Nanobody changes against a bacterial HIT family protein

The target is a bacterial protein of the histidine triad (HIT) family, and the binder is a 126-residue nanobody, numbered sequentially along its chain.

Target: MKTFGNFDPRSIVAEDDLFTLIWDKYPVSPGHLLIVVKRPVARFQELTDNERSRLMHWMAWSTDHLYSTLQPKPDGINFGLNDGEAAGQTVGQLHFHMIPRYRGDAPDPRGGVRFVLPERARYW

Starting nanobody: QVQLVESGGGLVQAGDSLRLSCAASGRTFSNVDSGWFRQALGKEREFVAVIDWEDGSTYYTDSVKGRFTISRDNAKNTVYLQMNSLKPEDTAVYYCARGQPIFDLDDVNELQFFYWGQGTQVTVSS

Modelled complex:
């Protein structure tokens, strides 16, 4: 699996010593962000305790940022990570997805992240 | 929060010109591109033009190339669309938008834009 190469500086939303936040080049919704670890590690269990704590900080920061700045304002957010090839990981550098959701963007949004397995997602 | 307000729409005859304006207010991201989209009755909203905030590079959909010009007045925080040689097929609601930097200017889609105006109607009669 490849890692991310050099980011275009204009795609960078925020960064610190451990993470870079970028706009997803192929957004599934307006404001789709990636929180990318700077170390070339692929799997969630390879993160240090400090990196995991900082990831939570960036998830909270991104949530506030998206709700406060986007117009129209998102109505919700899906948070997610593809950890391993069986979960659909295609890039060998850990990146966490922040996907803003807008009322009406899906005909029935129930299930949310359960639809990673579409035949089993419904519980209603 | 950014608010985008379009103005300058109206009813004109084929061959006429119109200039649309989009004034922005409120806090903005420092590195957002500006663009125009349009939606004709019964059709999907389509890309019209985009201008890079930093270097002013522009890109247009093929059907308007040579007739439409996107421009910017930074002092007024306003983006314009000059529409010349208007045709009946240009009839649509025109939306201004701002969004993430567009690096492949020939691959613009509306999911890259996260600030939108309410739209202004342009009607071109034959």
């Amino acid at each position: 699996m490849k890692t991310f190469g050099n980011f275009d500086p204009r795609s960078i939303v925020a960064e610190d010593d451990l993470f870079t936040l970028i706009w997803d080049k192929y957004p599934v919704s307006p404001g789709h962000l990636l929180i990318v670890v700077k170390r070339p590690v692929a799997r969630f269990q390879e993160l240090t305790d400090n990196e995991r704590s900082r990831l939570m900080h960036w998830m909270a920061w991104s949530t506030d940022h998206l709700y406060s700045t986007l117009q129209p304002k998102p109505d919700g957010i899906n948070f997610g990570l593809n950890d391993g090839e069986a979960a659909g990981q295609t890039v060998g550098q850990l990146h966490f997805h922040m996907i803003p959701r807008y009322r009406g963007d899906a005909p029935d949004p129930r299930g949310g992240v359960r639809f990673v397995l579409p035949e089993r997602a419904r519980y209603w | 929060q950014v608010q985008l307000v379009e103005s300058g729409g109206g009813l004109v005859q084929a061959g006429d010109s119109l200039r649309l304006s989009c004034a922005a207010s409120g806090r903005t991201f420092s590195n957002v591109d500006s663009g125009w989209f349009r939606q004709a009755l019964g059709k999907e909203r389509e890309f019209v033009a985009v201008i890079d905030w930093e270097d002013g590079s522009t890109y247009y959909t093929d059907s308007v190339k040579g007739r439409f010009t996107i421009s910017r007045d930074n002092a007024k925080n306003t983006v314009y669309l000059q529409m010349n040689s208007l045709k009946p097929e240009d009839t649509a609601v025109y939306y201004c938008a701002r969004g993430q930097p567009i690096f492949d200017l020939d691959d613009v889609n509306e999911l890259q834009f996260f600030y939108w105006g309410q739209g202004t109607q342009v009607t071109v009669s034959s």

The site consists mostly of loops around target Asp8 to Ser11, Trp23 to Gly31 and His65 to Lys73, with some helix and strand, and it mixes charged side chains with nonpolar ones. All structures and outcomes here come from computation, not experiment.

1. The L111Y + F114T mutant loses to the starting design on predicted affinity. In the binder's CDR3, Leu111 rests on target Val28 and Pro30, while Phe114 lies against target Trp23, Pro30, Gly31 and Leu70. The mutant cannot be placed reliably. Threonine may be too small for that nonpolar patch, though the tyrosine could also be responsible.

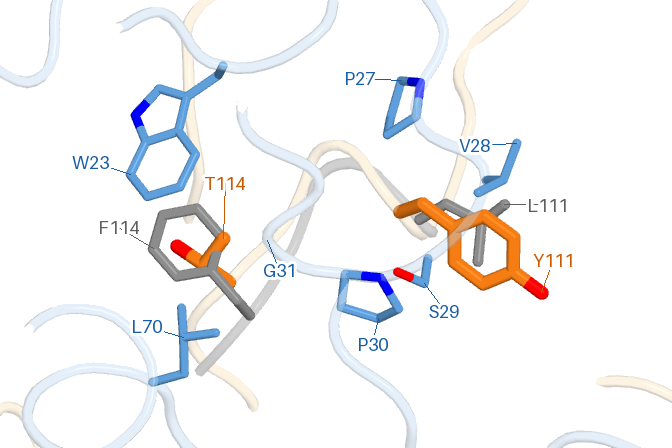
L111Y and F114T near target Trp23, Val28, Pro30 and Leu70, with old side chains gray, new ones orange and target residues blue. In every panel, a dashed line is a polar contact in that particular model; the text goes by what most predictions agree on, which may be fewer bonds.

2. Given D52L + E54D in CDR2, the binder will likely bind no differently. Leucine gives up Asp52's salt bridge to target Arg10, but the new Asp54 and CDR1's Asp33 both form one. Neighboring acids seem able to cover for each other. The starting design stays.

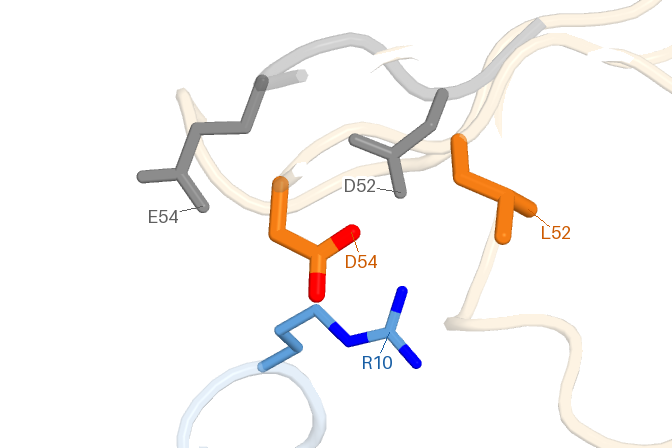
D52L and E54D beside target Arg10.

3. F103L + L111G makes the modelled interaction weaker. CDR3's Phe103 lies against target Asp8 and Arg10, and Leu111 covers target Val28 and Pro30. No dependable pose emerges, plausibly because both replacements remove nonpolar surface.

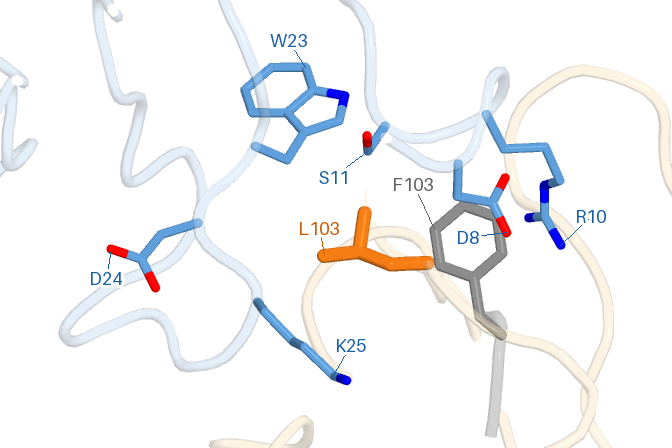
F103L near target Asp8, Arg10 and Trp23.

4. D33G + L111M is predicted to bind better and becomes the working design. Binder position 33 has no lasting contact before or after. Met111 keeps target Val28 and Pro30 and adds Pro27 and Ser29, while binder Asn31 loses its hydrogen bond to the target Arg10 backbone. Methionine's flexible reach is a plausible explanation, but the changes are not separated.

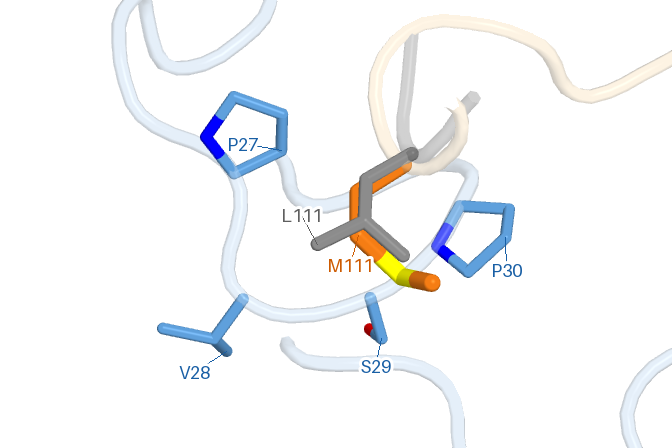
L111M along target Pro27, Val28, Ser29 and Pro30.

5. In silico, the affinity of E54S + M111L declines relative to the working design. Serine cannot keep Glu54's salt bridge to target Arg10. The binder also docks differently, with Leu111 meeting target Tyr26 instead of Pro27 to Pro30. Either loss could matter.

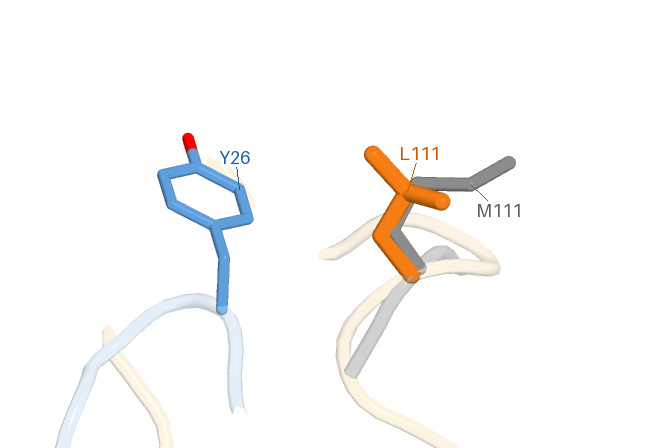
M111L near target Tyr26, with the old binder laid onto the new pose.

6. Q100H + M111R is expected to be looser than the working design. CDR3's Gln100 leans on target Trp23 and hydrogen-bonds to the target Asp24 backbone. In a changed pose, His100 contacts target Trp23, Pro27, Pro30 and Gly31 without that bond, and Arg111 only grazes target Tyr26 and Pro27. A charge may be a poor match for the loop that methionine covered.

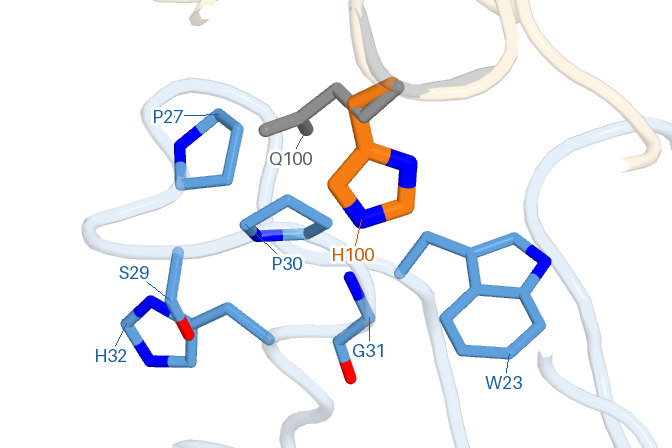
Q100H near target Trp23, Pro27, Pro30 and Gly31, with the old binder laid onto the new pose.

7. Against the working design, Q100L + Q112A loses heavily on predicted affinity. Leucine's side chain cannot make Gln100's hydrogen bond, and alanine shortens a CDR3 residue that rests on target Pro27. The pose is too uncertain to show which matters more.

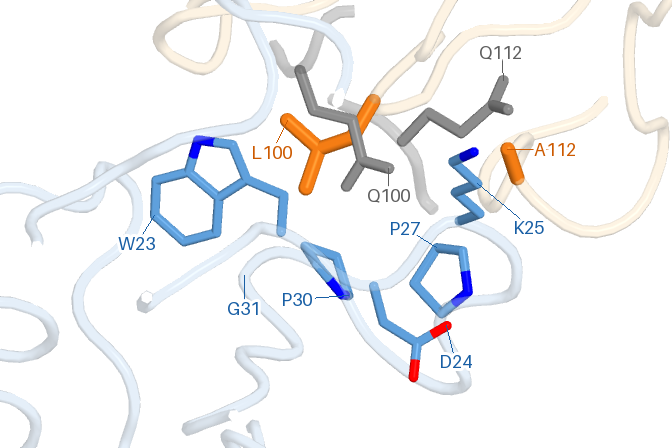
Q100L and Q112A near target Trp23, Asp24 and Pro27.

8. With F114H, the binder will likely bind much worse. Phe114 nestles against target Trp23, Pro30 and Leu70, and its backbone hydrogen-bonds to that of target Gln71. This change alone leaves no trustworthy pose, suggesting that a smaller, polar ring cannot replace phenylalanine on this greasy surface.

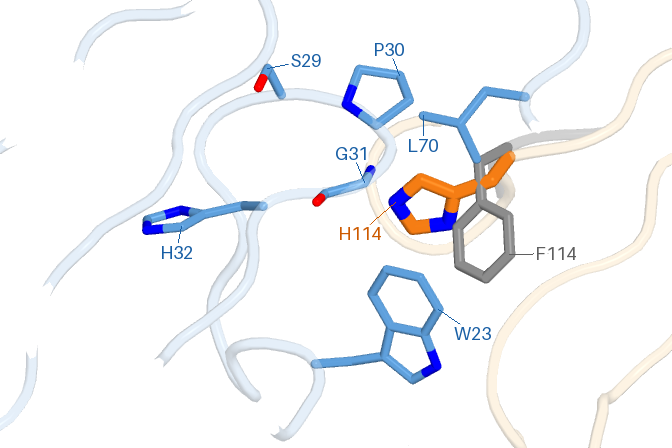
F114H near target Trp23, Pro30 and Leu70, with the mutant laid onto the earlier design's pose.

9. Q100P + F103I makes the computed interaction much weaker. Proline removes the amide available to target Asp24 and constrains CDR3, while isoleucine replaces the flat ring against target Asp8. The mutant has no reliable placement, so a distorted loop is only a guess.

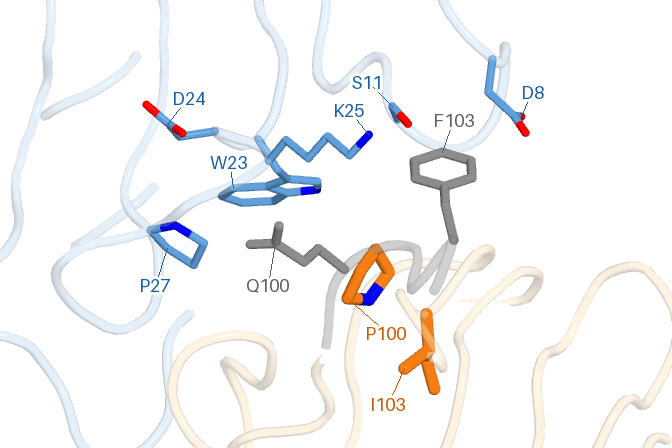
Q100P and F103I near target Asp8, Trp23 and Asp24, with the mutant laid onto the earlier design's pose.

10. F29L + Y115N is predicted to bind far better and becomes the working design. In CDR1, Phe29 only brushes target Trp23 and His65, whereas Leu29 settles against target Thr69. In CDR3, Asn115 trades tyrosine's contact with target Leu70 for a hydrogen bond to the target Gln71 backbone. Smaller side chains may fit this edge better, though neither change is tested alone.

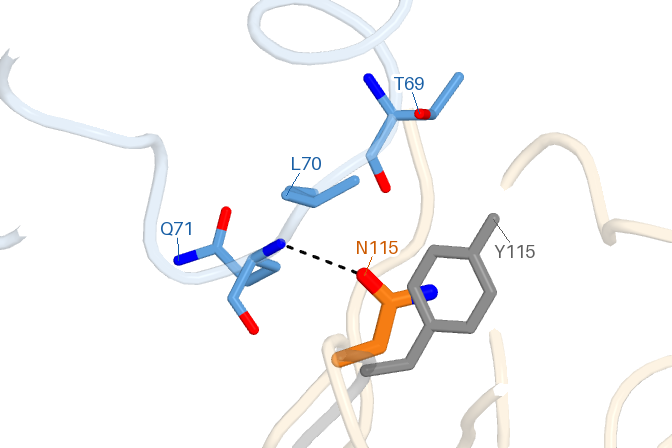
Y115N beside target Thr69, Leu70 and Gln71.

11. The computed affinity of D52N falls far below the working design's. The neutral amide loses the salt bridge to target Arg10, and binder Asn115 loses its hydrogen bond. Binder Asp55 takes up target Arg10, Arg27 bonds to target Ser68 and Phe103 reaches target Ser11, evidently without compensating.

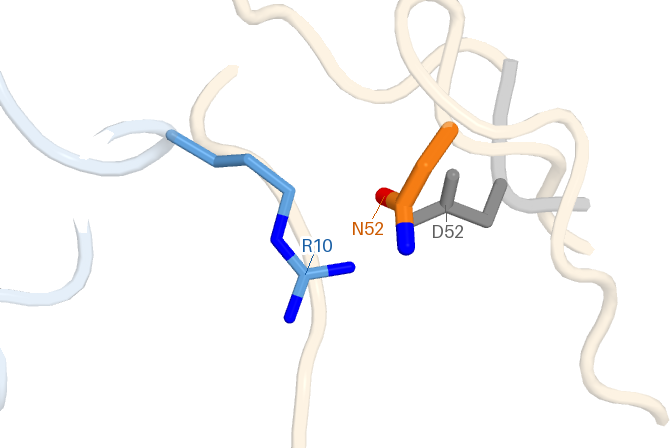
D52N beside target Arg10.

12. G33D + D52N is expected to be tighter than the working design, and replaces it. Asn52 only skims target Arg10, and the restored Asp33 has no persistent contact, so the contacts do not explain the gain. Comparison with mutant 11 does show that Asp33 makes the difference when Asn52 is present, perhaps by restoring negative charge near the arginine.

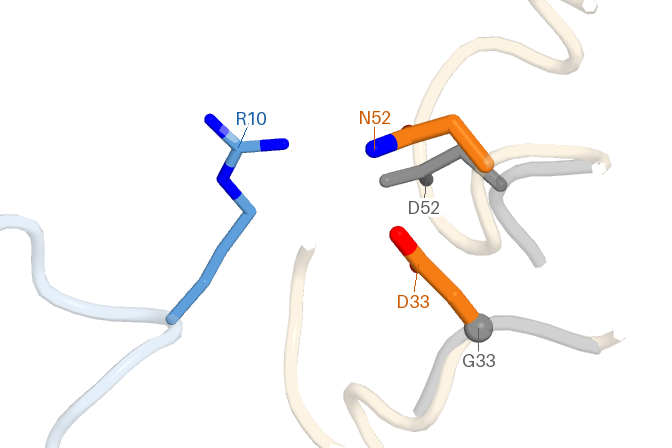
G33D and D52N near target Arg10.

13. P101V + N115I loses to the working design by a wide margin on predicted affinity. CDR3's Pro101 presses against target Arg10, which valine hardly reaches. Asn115, by now hydrogen-bonded to the target Thr69 backbone, gives way to an isoleucine that merely brushes target Thr69 and Gln71. Both losses probably contribute.

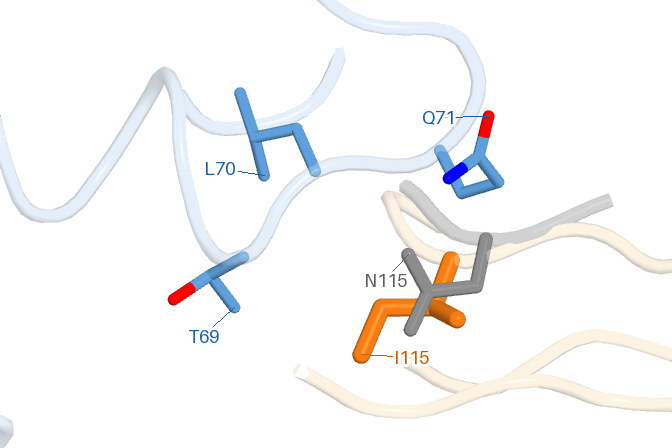
N115I beside target Thr69, Leu70 and Gln71.

14. Given N52Y + F114I, the binder will likely bind much worse. Ile114 keeps target Trp23, Leu70 and the Gln71 backbone bond but loses Pro30 and Gly31. Binder Tyr52 and Asp33 engage target Arg10, while Phe103 shifts from it to target Lys25 and Met111 leaves target Pro27. Isoleucine seems unable to span the patch as the ring does.

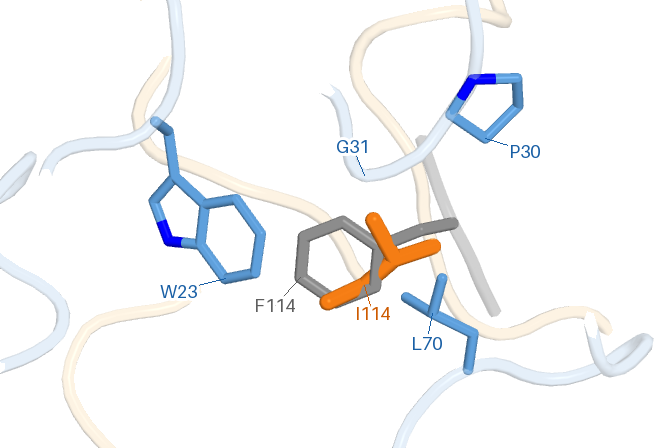
F114I among target Trp23, Pro30, Gly31 and Leu70.

15. D104Y + F114I makes the modelled interaction far weaker. CDR3's Asp104 has no regular contact, and tyrosine only grazes target Tyr26. Ile114 again misses target Pro30 and Gly31. Binder Asp33 gains a salt bridge to target Arg10, but Glu54 and Phe103 let go of it. The repeat casts suspicion on F114I without isolating it.

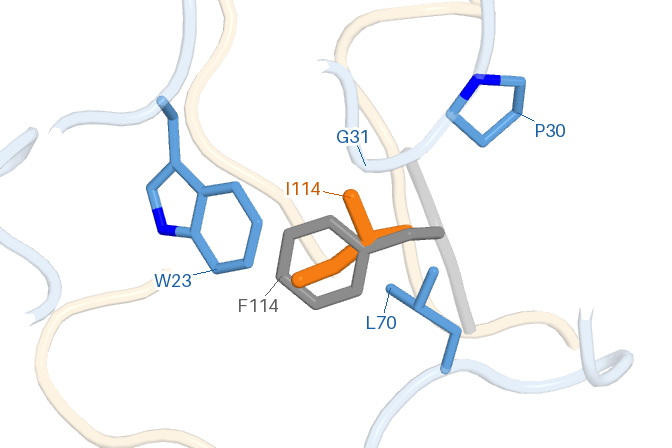
F114I against target Trp23, Pro30, Gly31 and Leu70.

16. D104Y + N115Y is predicted to bind much worse. Tyr104 hydrogen-bonds to target Lys25 and touches Tyr26, while Tyr115 keeps the target Thr69 bond and adds Leu70 and Gln71. However, binder Asn31 leaves target Arg10, Asp55 replaces Glu54 in the salt bridge, and Met111 loses target Pro30. The bulky rings may gain their contacts by disturbing better ones.

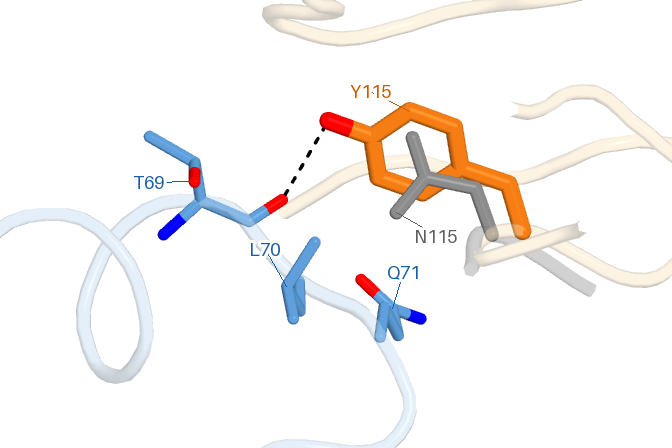
N115Y beside target Thr69, Leu70 and Gln71.

17. In silico, W53E improves on the working design's affinity and is kept. CDR2's Trp53 has no stable contact, and glutamate only just reaches target Arg10. That arginine gains a salt bridge from binder Asp33 and a hydrogen bond from the binder's Val32 backbone, while losing binder Phe103. The benefit looks indirect, perhaps from extra negative charge nearby.

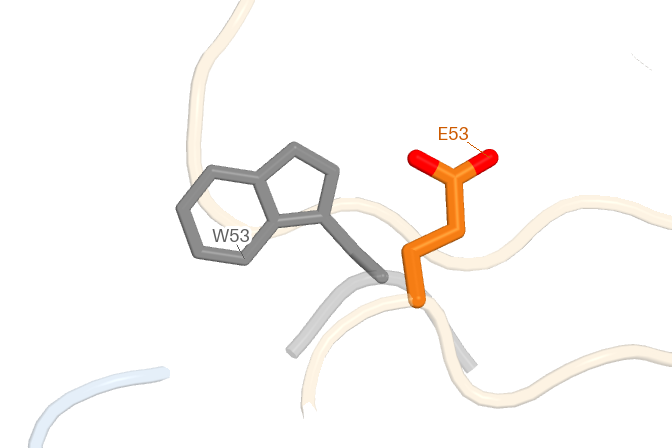
W53E, with no target residue close enough to be drawn.

Mutant 17 is the best design overall, carrying F29L + D52N + W53E + L111M + Y115N, with Asp33 back as it began. Its interface is confidently modelled, and it is predicted to bind far better than the start.

Final nanobody: QVQLVESGGGLVQAGDSLRLSCAASGRTLSNVDSGWFRQALGKEREFVAVINEEDGSTYYTDSVKGRFTISRDNAKNTVYLQMNSLKPEDTAVYYCARGQPIFDLDDVNEMQFFNWGQGTQVTVSS

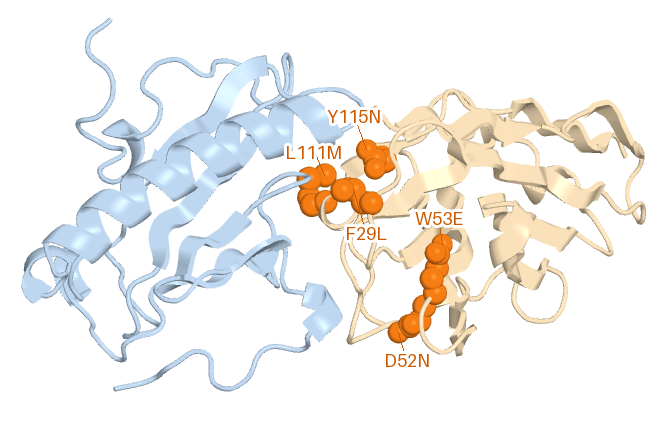
The final complex, with the target pale blue, the binder pale orange and side chains that differ from the start as orange spheres.

For this target, the predictions favor a large nonpolar ring at binder position 114, covering target Trp23, Pro30, Gly31 and Leu70, with the backbones of binder Phe114 and Trp116 bonded to target Gln71. Around target Arg10 they favor a cluster of acids, here binder Asp33, Glu53 and Glu54, with Pro101 alongside. Asp52 appears dispensable only when Asp33 is present.

With less certainty, because these changes came in pairs, they favor a flexible nonpolar Met111 along target Pro27 to Pro30, a compact Leu29 against target Thr69, and a small polar Asn115 bonding to the nearby target backbone. They also favor keeping binder Gln100 for its bond to target Asp24 and Phe103 against target Asp8. They argue against smaller or polar residues at binder position 114, thinning the negative charge near target Arg10, and tyrosine at binder position 104, even where it adds contacts.